Minibinder design against LolB from a Gemmatimonadaceae bacterium

The target was the outer-membrane lipoprotein LolB from a Gemmatimonadaceae bacterium, possibly one domain of it.

Target sequence: MSARRVGIAMLTLIATIAGCTAPRLAPLVNATQGAAREPLPVIELPRHSQRIVFNWQLRESELEVHGEGAARIAAPDSARIDLFVSGGLGSGAAWVIGDQMRLDAPDALRRVLPPPAFLWAALGRFAVPAGRDTLVARTDSLLTVDIGPEPRWRLAILGGRITKLERADGDRVVDRLERKGDASLVYYHSPTRRQLTLTITRVDSVAPFDASIWRP

Starting binder, 63 residues: MKKTYTKEEAFEIIKSILKEQNFGDHELYFERYLKNGAKQVFSTFKKDPELQKEVIEILKKIK

The predicted pose of the binder on its target:
Amino acid sequence: MSARRVGIAMLTLIATIAGCTAPRLAPLVNATQGAAREPLPVIELPRHSQRIVFNWQLRESELEVHGEGAARIAAPDSARIDLFVSGGLGSGAAWVIGDQMRLDAPDALRRVLPPPAFLWAALGRFAVPAGRDTLVARTDSLLTVDIGPEPRWRLAILGGRITKLERADGDRVVDRLERKGDASLVYYHSPTRRQLTLTITRVDSVAPFDASIWRP
Amino acid sequence: MKKTYTKEEAFEIIKSILKEQNFGDHELYFERYLKNGAKQVFSTFKKDPELQKEVIEILKKIK
């Protein structure tokens, strides 16, 4: 059983994966255009205040960080979010009112939160920007809305619940939020290949919060 | 008189401290202190060693 002469140059068939391009929006099938006044969906927060506890995991390049957080939320569009890095390594807060966000967090946590529109979609709220062209496609309980042209949005609603929100430059998806399960959502930002996974662990209906929590 | 605290007593004291410093969610902070100990307290009150000591001492006295 002698060792054979080693010299098998491995013929490397490099299956070059050169096509790492941004995802693209497919055209809507059976969409209604210019049907004018079809009511756009209004997806609003519940009237009662909520406290949501969650786990988060951030992947970007070779970096992987995870932790926990809580969101305190009041209709119509107020949220305070508290984030913790696992192992006690840091904490931060964000105050979100409408489409404005203030952060008080170390640099590592500043990239955890998605932009306000995607944050709200994760919390169950989306407001269609005024004066935009829209296309609507419906099947059974699935509603898809394209909102354009700049930026272009695609919103998916299943059974009255937001399941996907995408922002695109033309057909190229820049970022998206997608519900992966009852308590699981994934945000992806294509240019940086940043992925944020959120897992909701608790949802409470609560009494109104002290107004002071909405300010830094 | 620094005896021991029930978990509930310790939470109310630490909640008051967190509220004054505008940190919250208070329950989540407290859970993180129980899980991660002094490290989490240090990261919360980085520039206040007096509060760090106070919170750590309370946590040590939970029965």

The target site lay mainly on strands carrying arginines (R51, R72, R80), acidic residues (E68, D82) and an aromatic ring (F84), beside a glycine-rich stretch from G87 to G92. The binder faced it with a loop, helix 2 and helix 3. All structures and binding effects described here were computed, not observed. Each mutant was made from, and compared with, the best design so far, called the parent.

Mutant 1. The N22H, E27L variant was predicted to be far less able to bind the target. In the parent, binder loop residue N22 made hydrogen bonds to target R80 and R215, and E27 in helix 2 formed a salt bridge with target R51. The mutant could not be placed reliably on the target. Leucine cannot pair with arginine, and histidine may have fitted the loop poorly. The parent was kept.

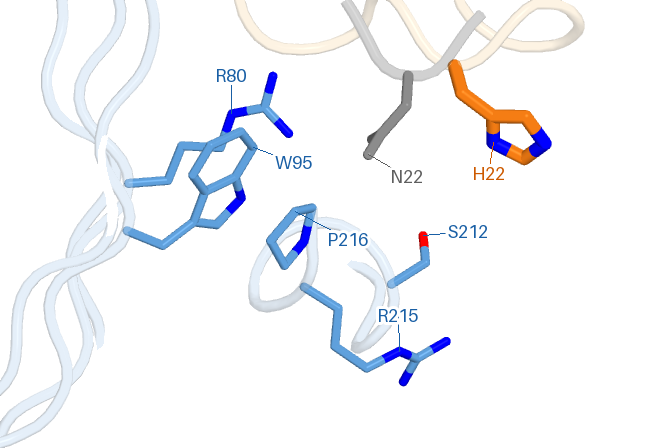
N22H overlaid on the parent's pose near target R80, W95 and R215, with the old side chain gray, the new one orange and target residues blue. In every panel, a dashed line is a polar contact in that particular model; the text goes by what most predictions agree on, which may be fewer bonds.

Mutant 2. The modelled effect of D25E with L28Y on binding was strongly detrimental. Binder loop residue D25 had formed a salt bridge with target R51, lain against A70 and hydrogen-bonded through the backbone to D82. Binder L28, in helix 2, had rested on target G69, A70 and F84. Both replacements were larger and may have crowded this close fit. No dependable binding mode emerged, and both were discarded.

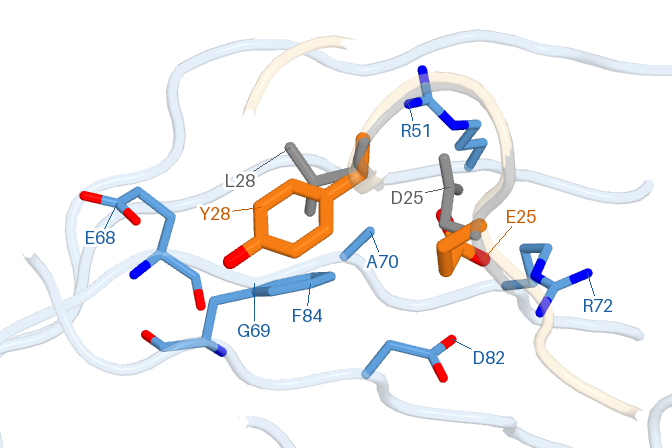
D25E and L28Y overlaid on the parent's pose, with target R51, G69, A70, D82 and F84.

Mutant 3. The binder bearing Y29R and K39Y was expected to stick far worse than the parent. Binder Y29 in helix 2 had lain against target F84, and K39 in helix 3 against target G88 and L89. Arginine removed an aromatic partner for F84, while tyrosine put a rigid ring in place of a flexible chain. Either could explain why the complex became uncertain. Neither was retained.

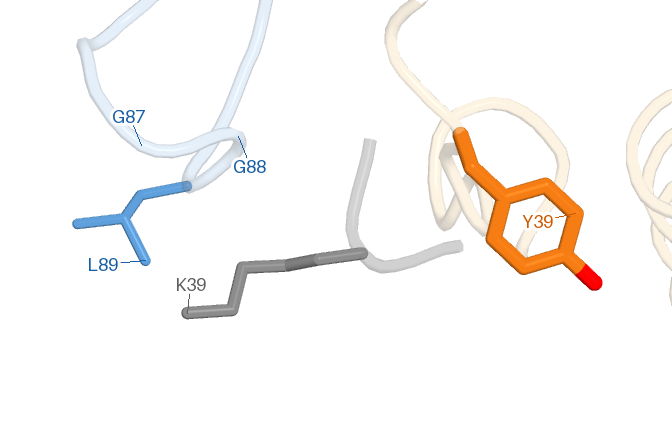
K39Y overlaid on the parent's pose beside target G87, G88 and L89.

Mutant 4. With G24R and K39S, predicted affinity sank far below the parent's. Binder loop residue G24 had made a backbone hydrogen bond to target R80. Arginine added bulk and positive charge near that arginine, and serine was probably too short to reproduce binder K39's packing on the target. The mutant's position on the target was unresolved, and the parent stood.

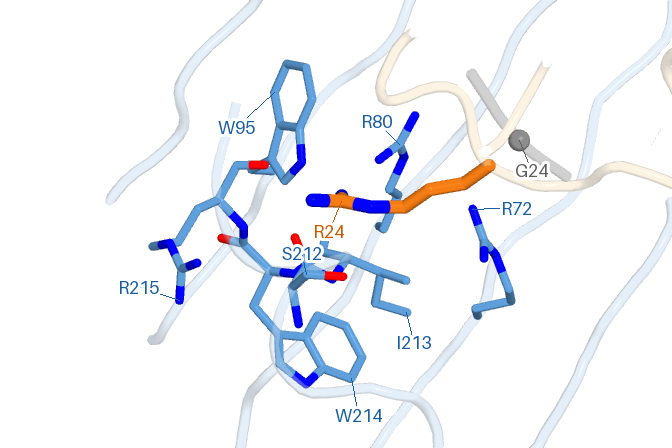
G24R overlaid on the parent's pose near target R72, R80 and W95.

Mutant 5. N22D with R32Y made computed binding much weaker. Aspartate might seem suited to target R80, but it lacks the side-chain amide with which binder N22 could donate a hydrogen bond to the backbone of target R215. In binder helix 2, tyrosine replaced an arginine that had touched target F84. Without a reliable model of the complex, neither explanation could be checked. Both mutations were dropped.

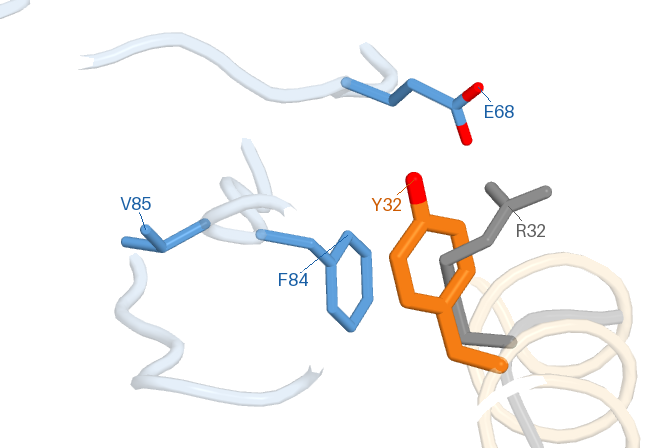
R32Y with target E68, F84 and V85.

Mutant 6. With F23K and Q40P, modelled binding was likely to be comparable to the parent's. Binder loop position 23 only grazed target R80, as either phenylalanine or lysine. In helix 3, Q40 had touched target F84 and G88, whereas proline reached only G88. Binder D25 also lost its packing on target R51, and K39 its packing on G88. These contacts seemed dispensable here, but with no gain the parent remained.

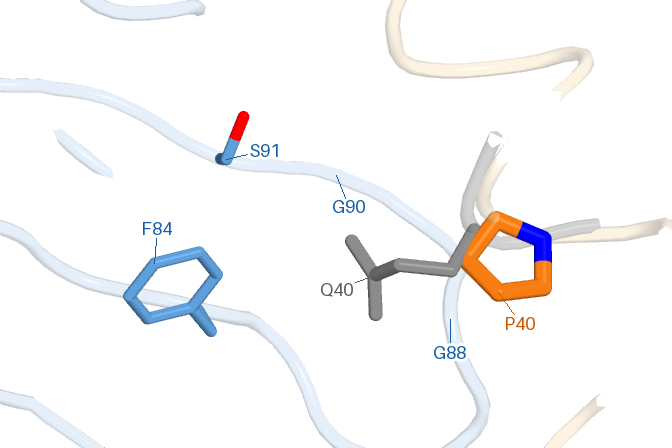
Q40P with target F84, G88, G90 and S91.

Mutant 7. The G24E, K35A variant was predicted to be much less able to bind. Binder K35, in helix 2, had no persistent target contact, so suspicion fell on the loss of G24, which had bonded to target R80. An acidic replacement fared as poorly as the basic one in mutant 4, suggesting that this loop needed glycine's small size or backbone freedom. No convincing complex formed, and the mutant was set aside.

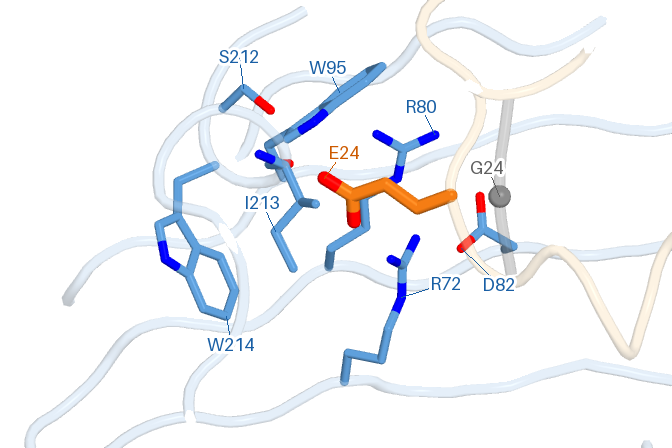
G24E overlaid on the parent's pose near target R72, R80 and D82.

Mutant 8. The computed effect of F23W with E27I was severely detrimental. Binder F23 had scarcely reached target R80, although tryptophan might still have crowded the loop. Isoleucine, like leucine in mutant 1, removed binder E27's ability to form a salt bridge with target R51, making that the likelier cause. The mutant had no trustworthy placement and was not kept.

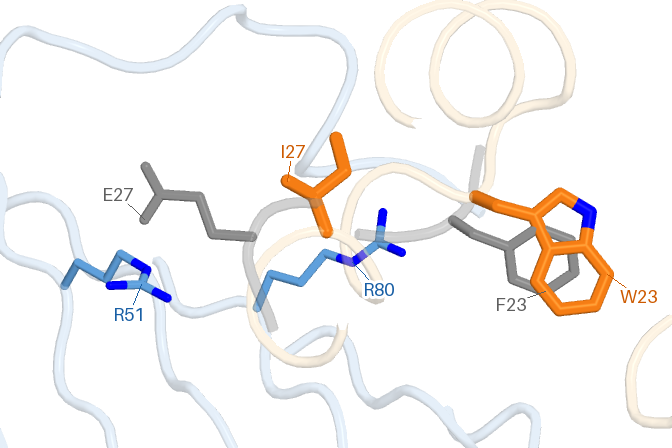
F23W and E27I overlaid on the parent's pose, with target R51 and R80.

Mutant 9. The binder bearing F23I and S43T was expected to stick better than the parent. Binder I23 stayed at the fringe of target R80, like the phenylalanine before it. In helix 3, S43 had hydrogen-bonded to the backbone of target G88, and threonine instead rested against G90. Its extra methyl group may have suited the exposed backbone there, though neither mutation was tested alone. This mutant became the parent.

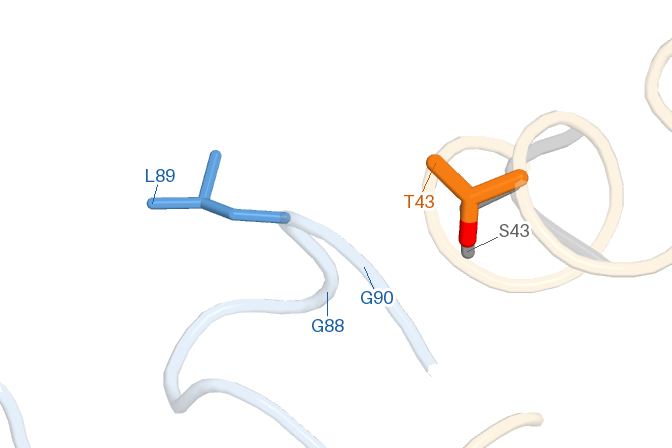
S43T with target G88, L89 and G90.

Mutant 10. With N22D and G24L, predicted affinity fell far below that of the new parent. In that parent, binder N22 bonded to target R80 and the backbone of R215, while the G24 backbone bonded to both R72 and R80. Removing the amide and filling the glycine position with leucine probably disrupted this network. The model gave no clear binding mode, and both mutations were rejected.

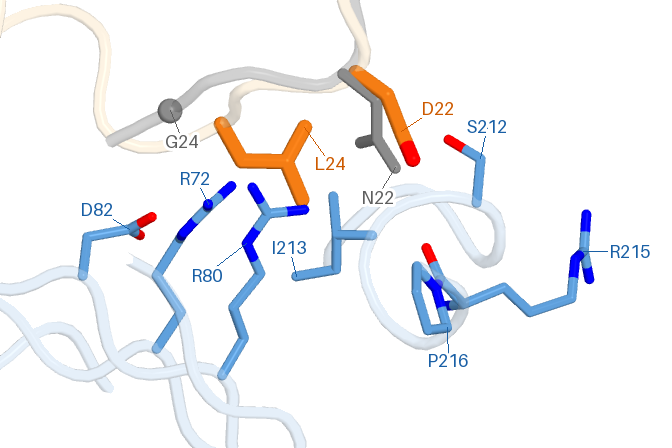
G24L and N22D overlaid on the parent's pose near target R72, R80 and R215.

Mutant 11. S16P with Y29Q made modelled binding weaker. Position 16, in binder helix 1, had no lasting target contact before or after. Binder Y29 had covered target D82, F84 and S91 and hydrogen-bonded to S91, but glutamine kept only the F84 contact. Binder G24 also lost its bond to target R80, and Q40 its contact with F84. The missing ring and hydroxyl plausibly explained the decline. The parent was unchanged.

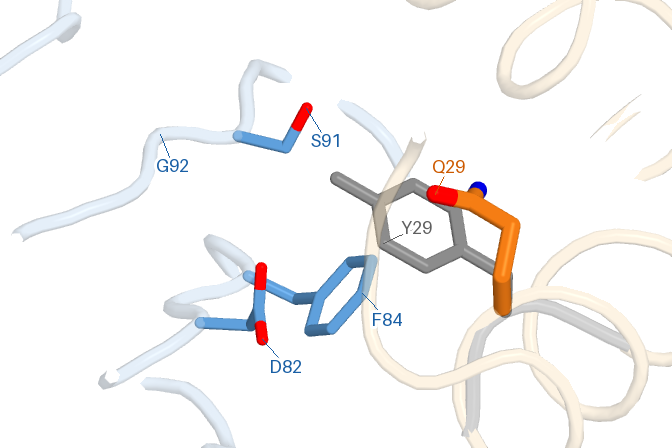
Y29Q with target D82, F84, S91 and G92.

Mutant 12. With E27G and Q40D, computed binding was likely to be far poorer. Glycine removed binder E27's salt bridge to target R51 and may have loosened helix 2. Aspartate placed a charge where binder Q40 had met uncharged target F84 and G88. Position 40 had accepted proline in mutant 6, so E27G was the stronger suspect. The complex could not be modelled with confidence, and neither mutation was kept.

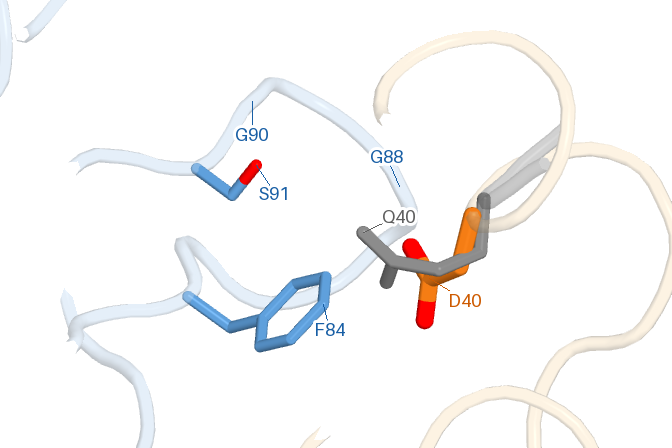
Q40D with target F84, G88, G90 and S91.

Mutant 13. The S16P, R32H variant was predicted to be better able to bind the target. Binder R32 had touched only target F84. Histidine kept that contact and also packed against and hydrogen-bonded to target E68, its compact polar ring apparently suiting both neighbors. Binder D25 lost its packing on target R51, and Q40 its contacts with F84 and G88. Binder P16 again made no persistent contact, so the contacts pointed to H32, though an indirect effect of proline remained possible. Both mutations passed into the new parent.

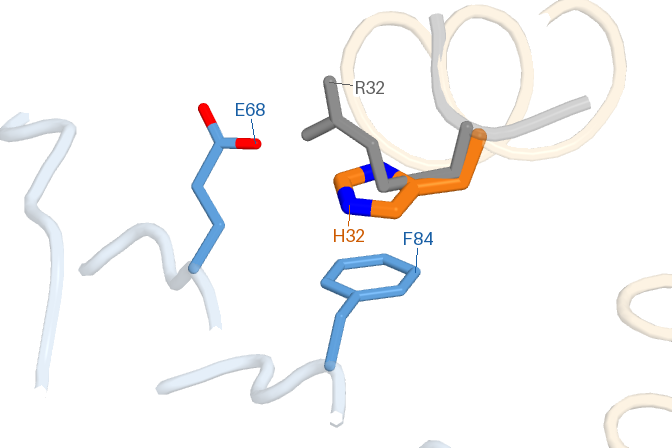
R32H with target E68 and F84.

Mutant 14. The modelled effect of N22W with H32N was strongly detrimental. Tryptophan was probably too large for binder N22's place by target R80 and R215. Asparagine at binder position 32 could still form hydrogen bonds, but lacked the ring that had lain against target E68 and F84. No reliable complex was obtained, and the parent was retained.

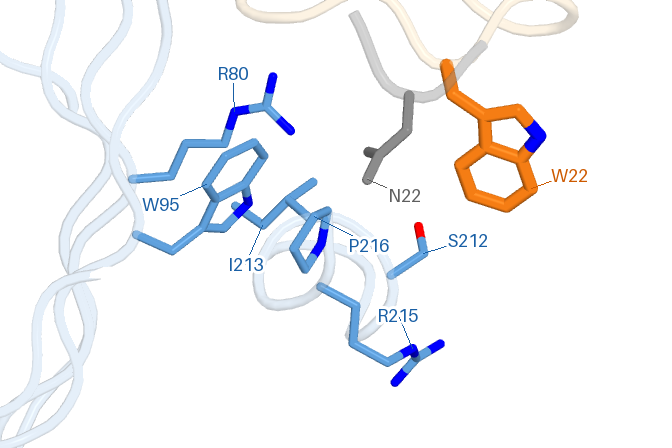
N22W with target R80, W95, R215 and P216.

Mutant 15. The binder bearing L28E and K39R was expected to stick far worse than the parent. Glutamate put a negative charge where binder L28 had covered nonpolar target G69, A70 and F84, close to acidic E68. That seemed a greater disturbance than exchanging binder K39 for another basic residue beside target G88. The mutant's placement was uncertain, and it was discarded.

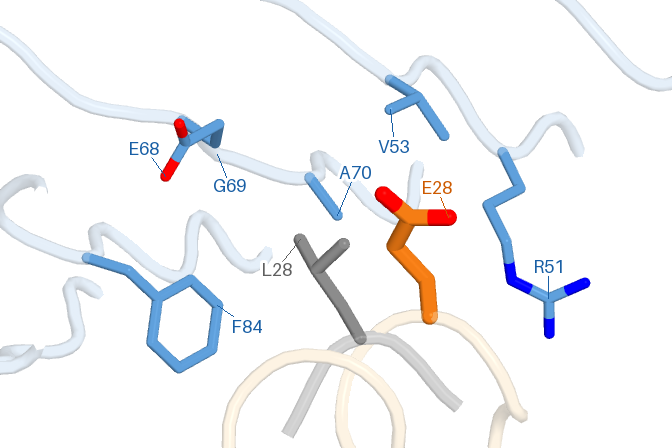
L28E with target E68, G69, A70 and F84.

Mutant 16. With N22D and K39L, predicted affinity dropped far below the parent's, and no convincing complex was found. Leucine replaced binder K39 against target G88, and aspartate again removed the amide near target R215. N22D had now fared badly with three different partners, which implicated it without clearing K39L. The parent stood.

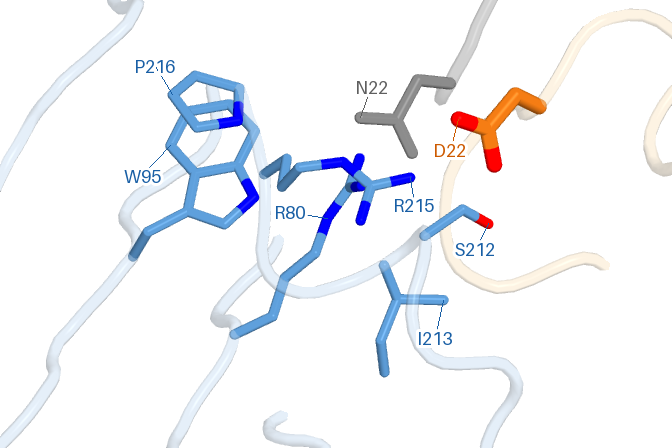
N22D with target R80, W95, R215 and P216.

Mutant 17. K19Y with E27Y made computed binding much weaker. In binder helix 1, K19 had only brushed target D210, whereas tyrosine hydrogen-bonded to it. Binder D25 also regained packing on target R51. However, binder Y27 hardly reached R51, and the salt bridge was gone. As in the other mutants lacking E27, that loss probably mattered, here outweighing the new contacts. Neither mutation was kept.

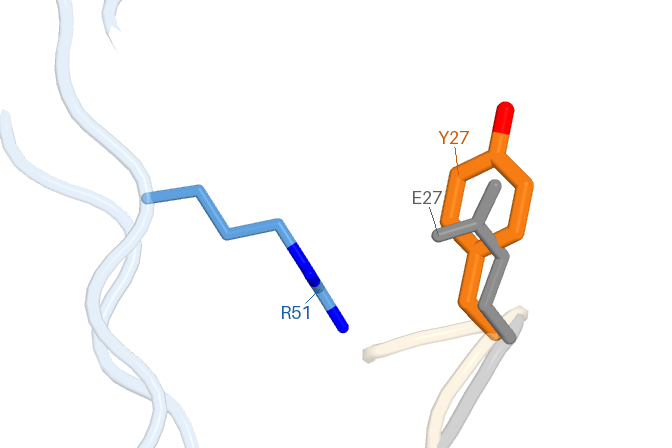
E27Y with target R51.

The best design was mutant 13, carrying S16P, F23I, R32H and S43T. It was predicted to bind far better than the starting design, with a confidently modelled interface.

Final sequence: MKKTYTKEEAFEIIKPILKEQNIGDHELYFEHYLKNGAKQVFTTFKKDPELQKEVIEILKKIK

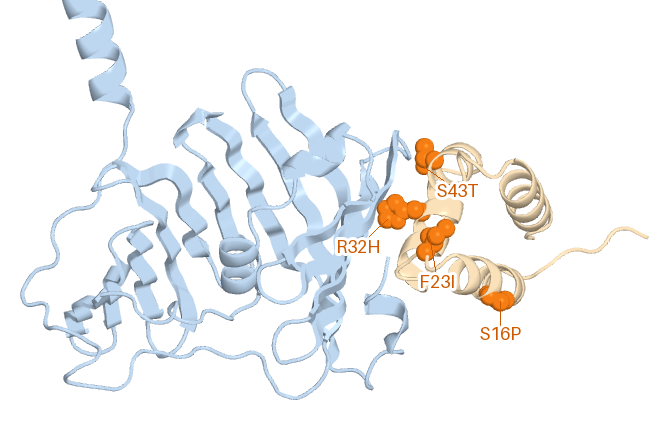
The final complex, with the target pale blue, the binder pale orange and side chains that differ from the start shown as orange spheres.

Because mutations came in pairs, the preferences of single positions remained inferences. On the arginine-rich side of the target, the predictions favored binder D25 and E27 as acidic partners for target R51, the N22 amide beside target R80 and R215, and glycine at 24 with its backbone bonded to target R72. Around target F84, they favored nonpolar binder L28 over G69 and A70, aromatic Y29 reaching S91, and H32 bridging to E68. In the final model, target E68 also formed a salt bridge with binder K35 but lay close to the like charge of binder E31, which was never varied. Binder N36, K39 and T43 covered the target's glycine-rich stretch, where lysine at 39 and a small, branched side chain at 43 were the favored choices.

Binder positions 16, 23 and 40 appeared more tolerant. The predictions argued against removing the charge at 27, replacing N22 even with aspartate, adding a side chain at 24, putting bulk or charge at 28, or giving up the ring at 29.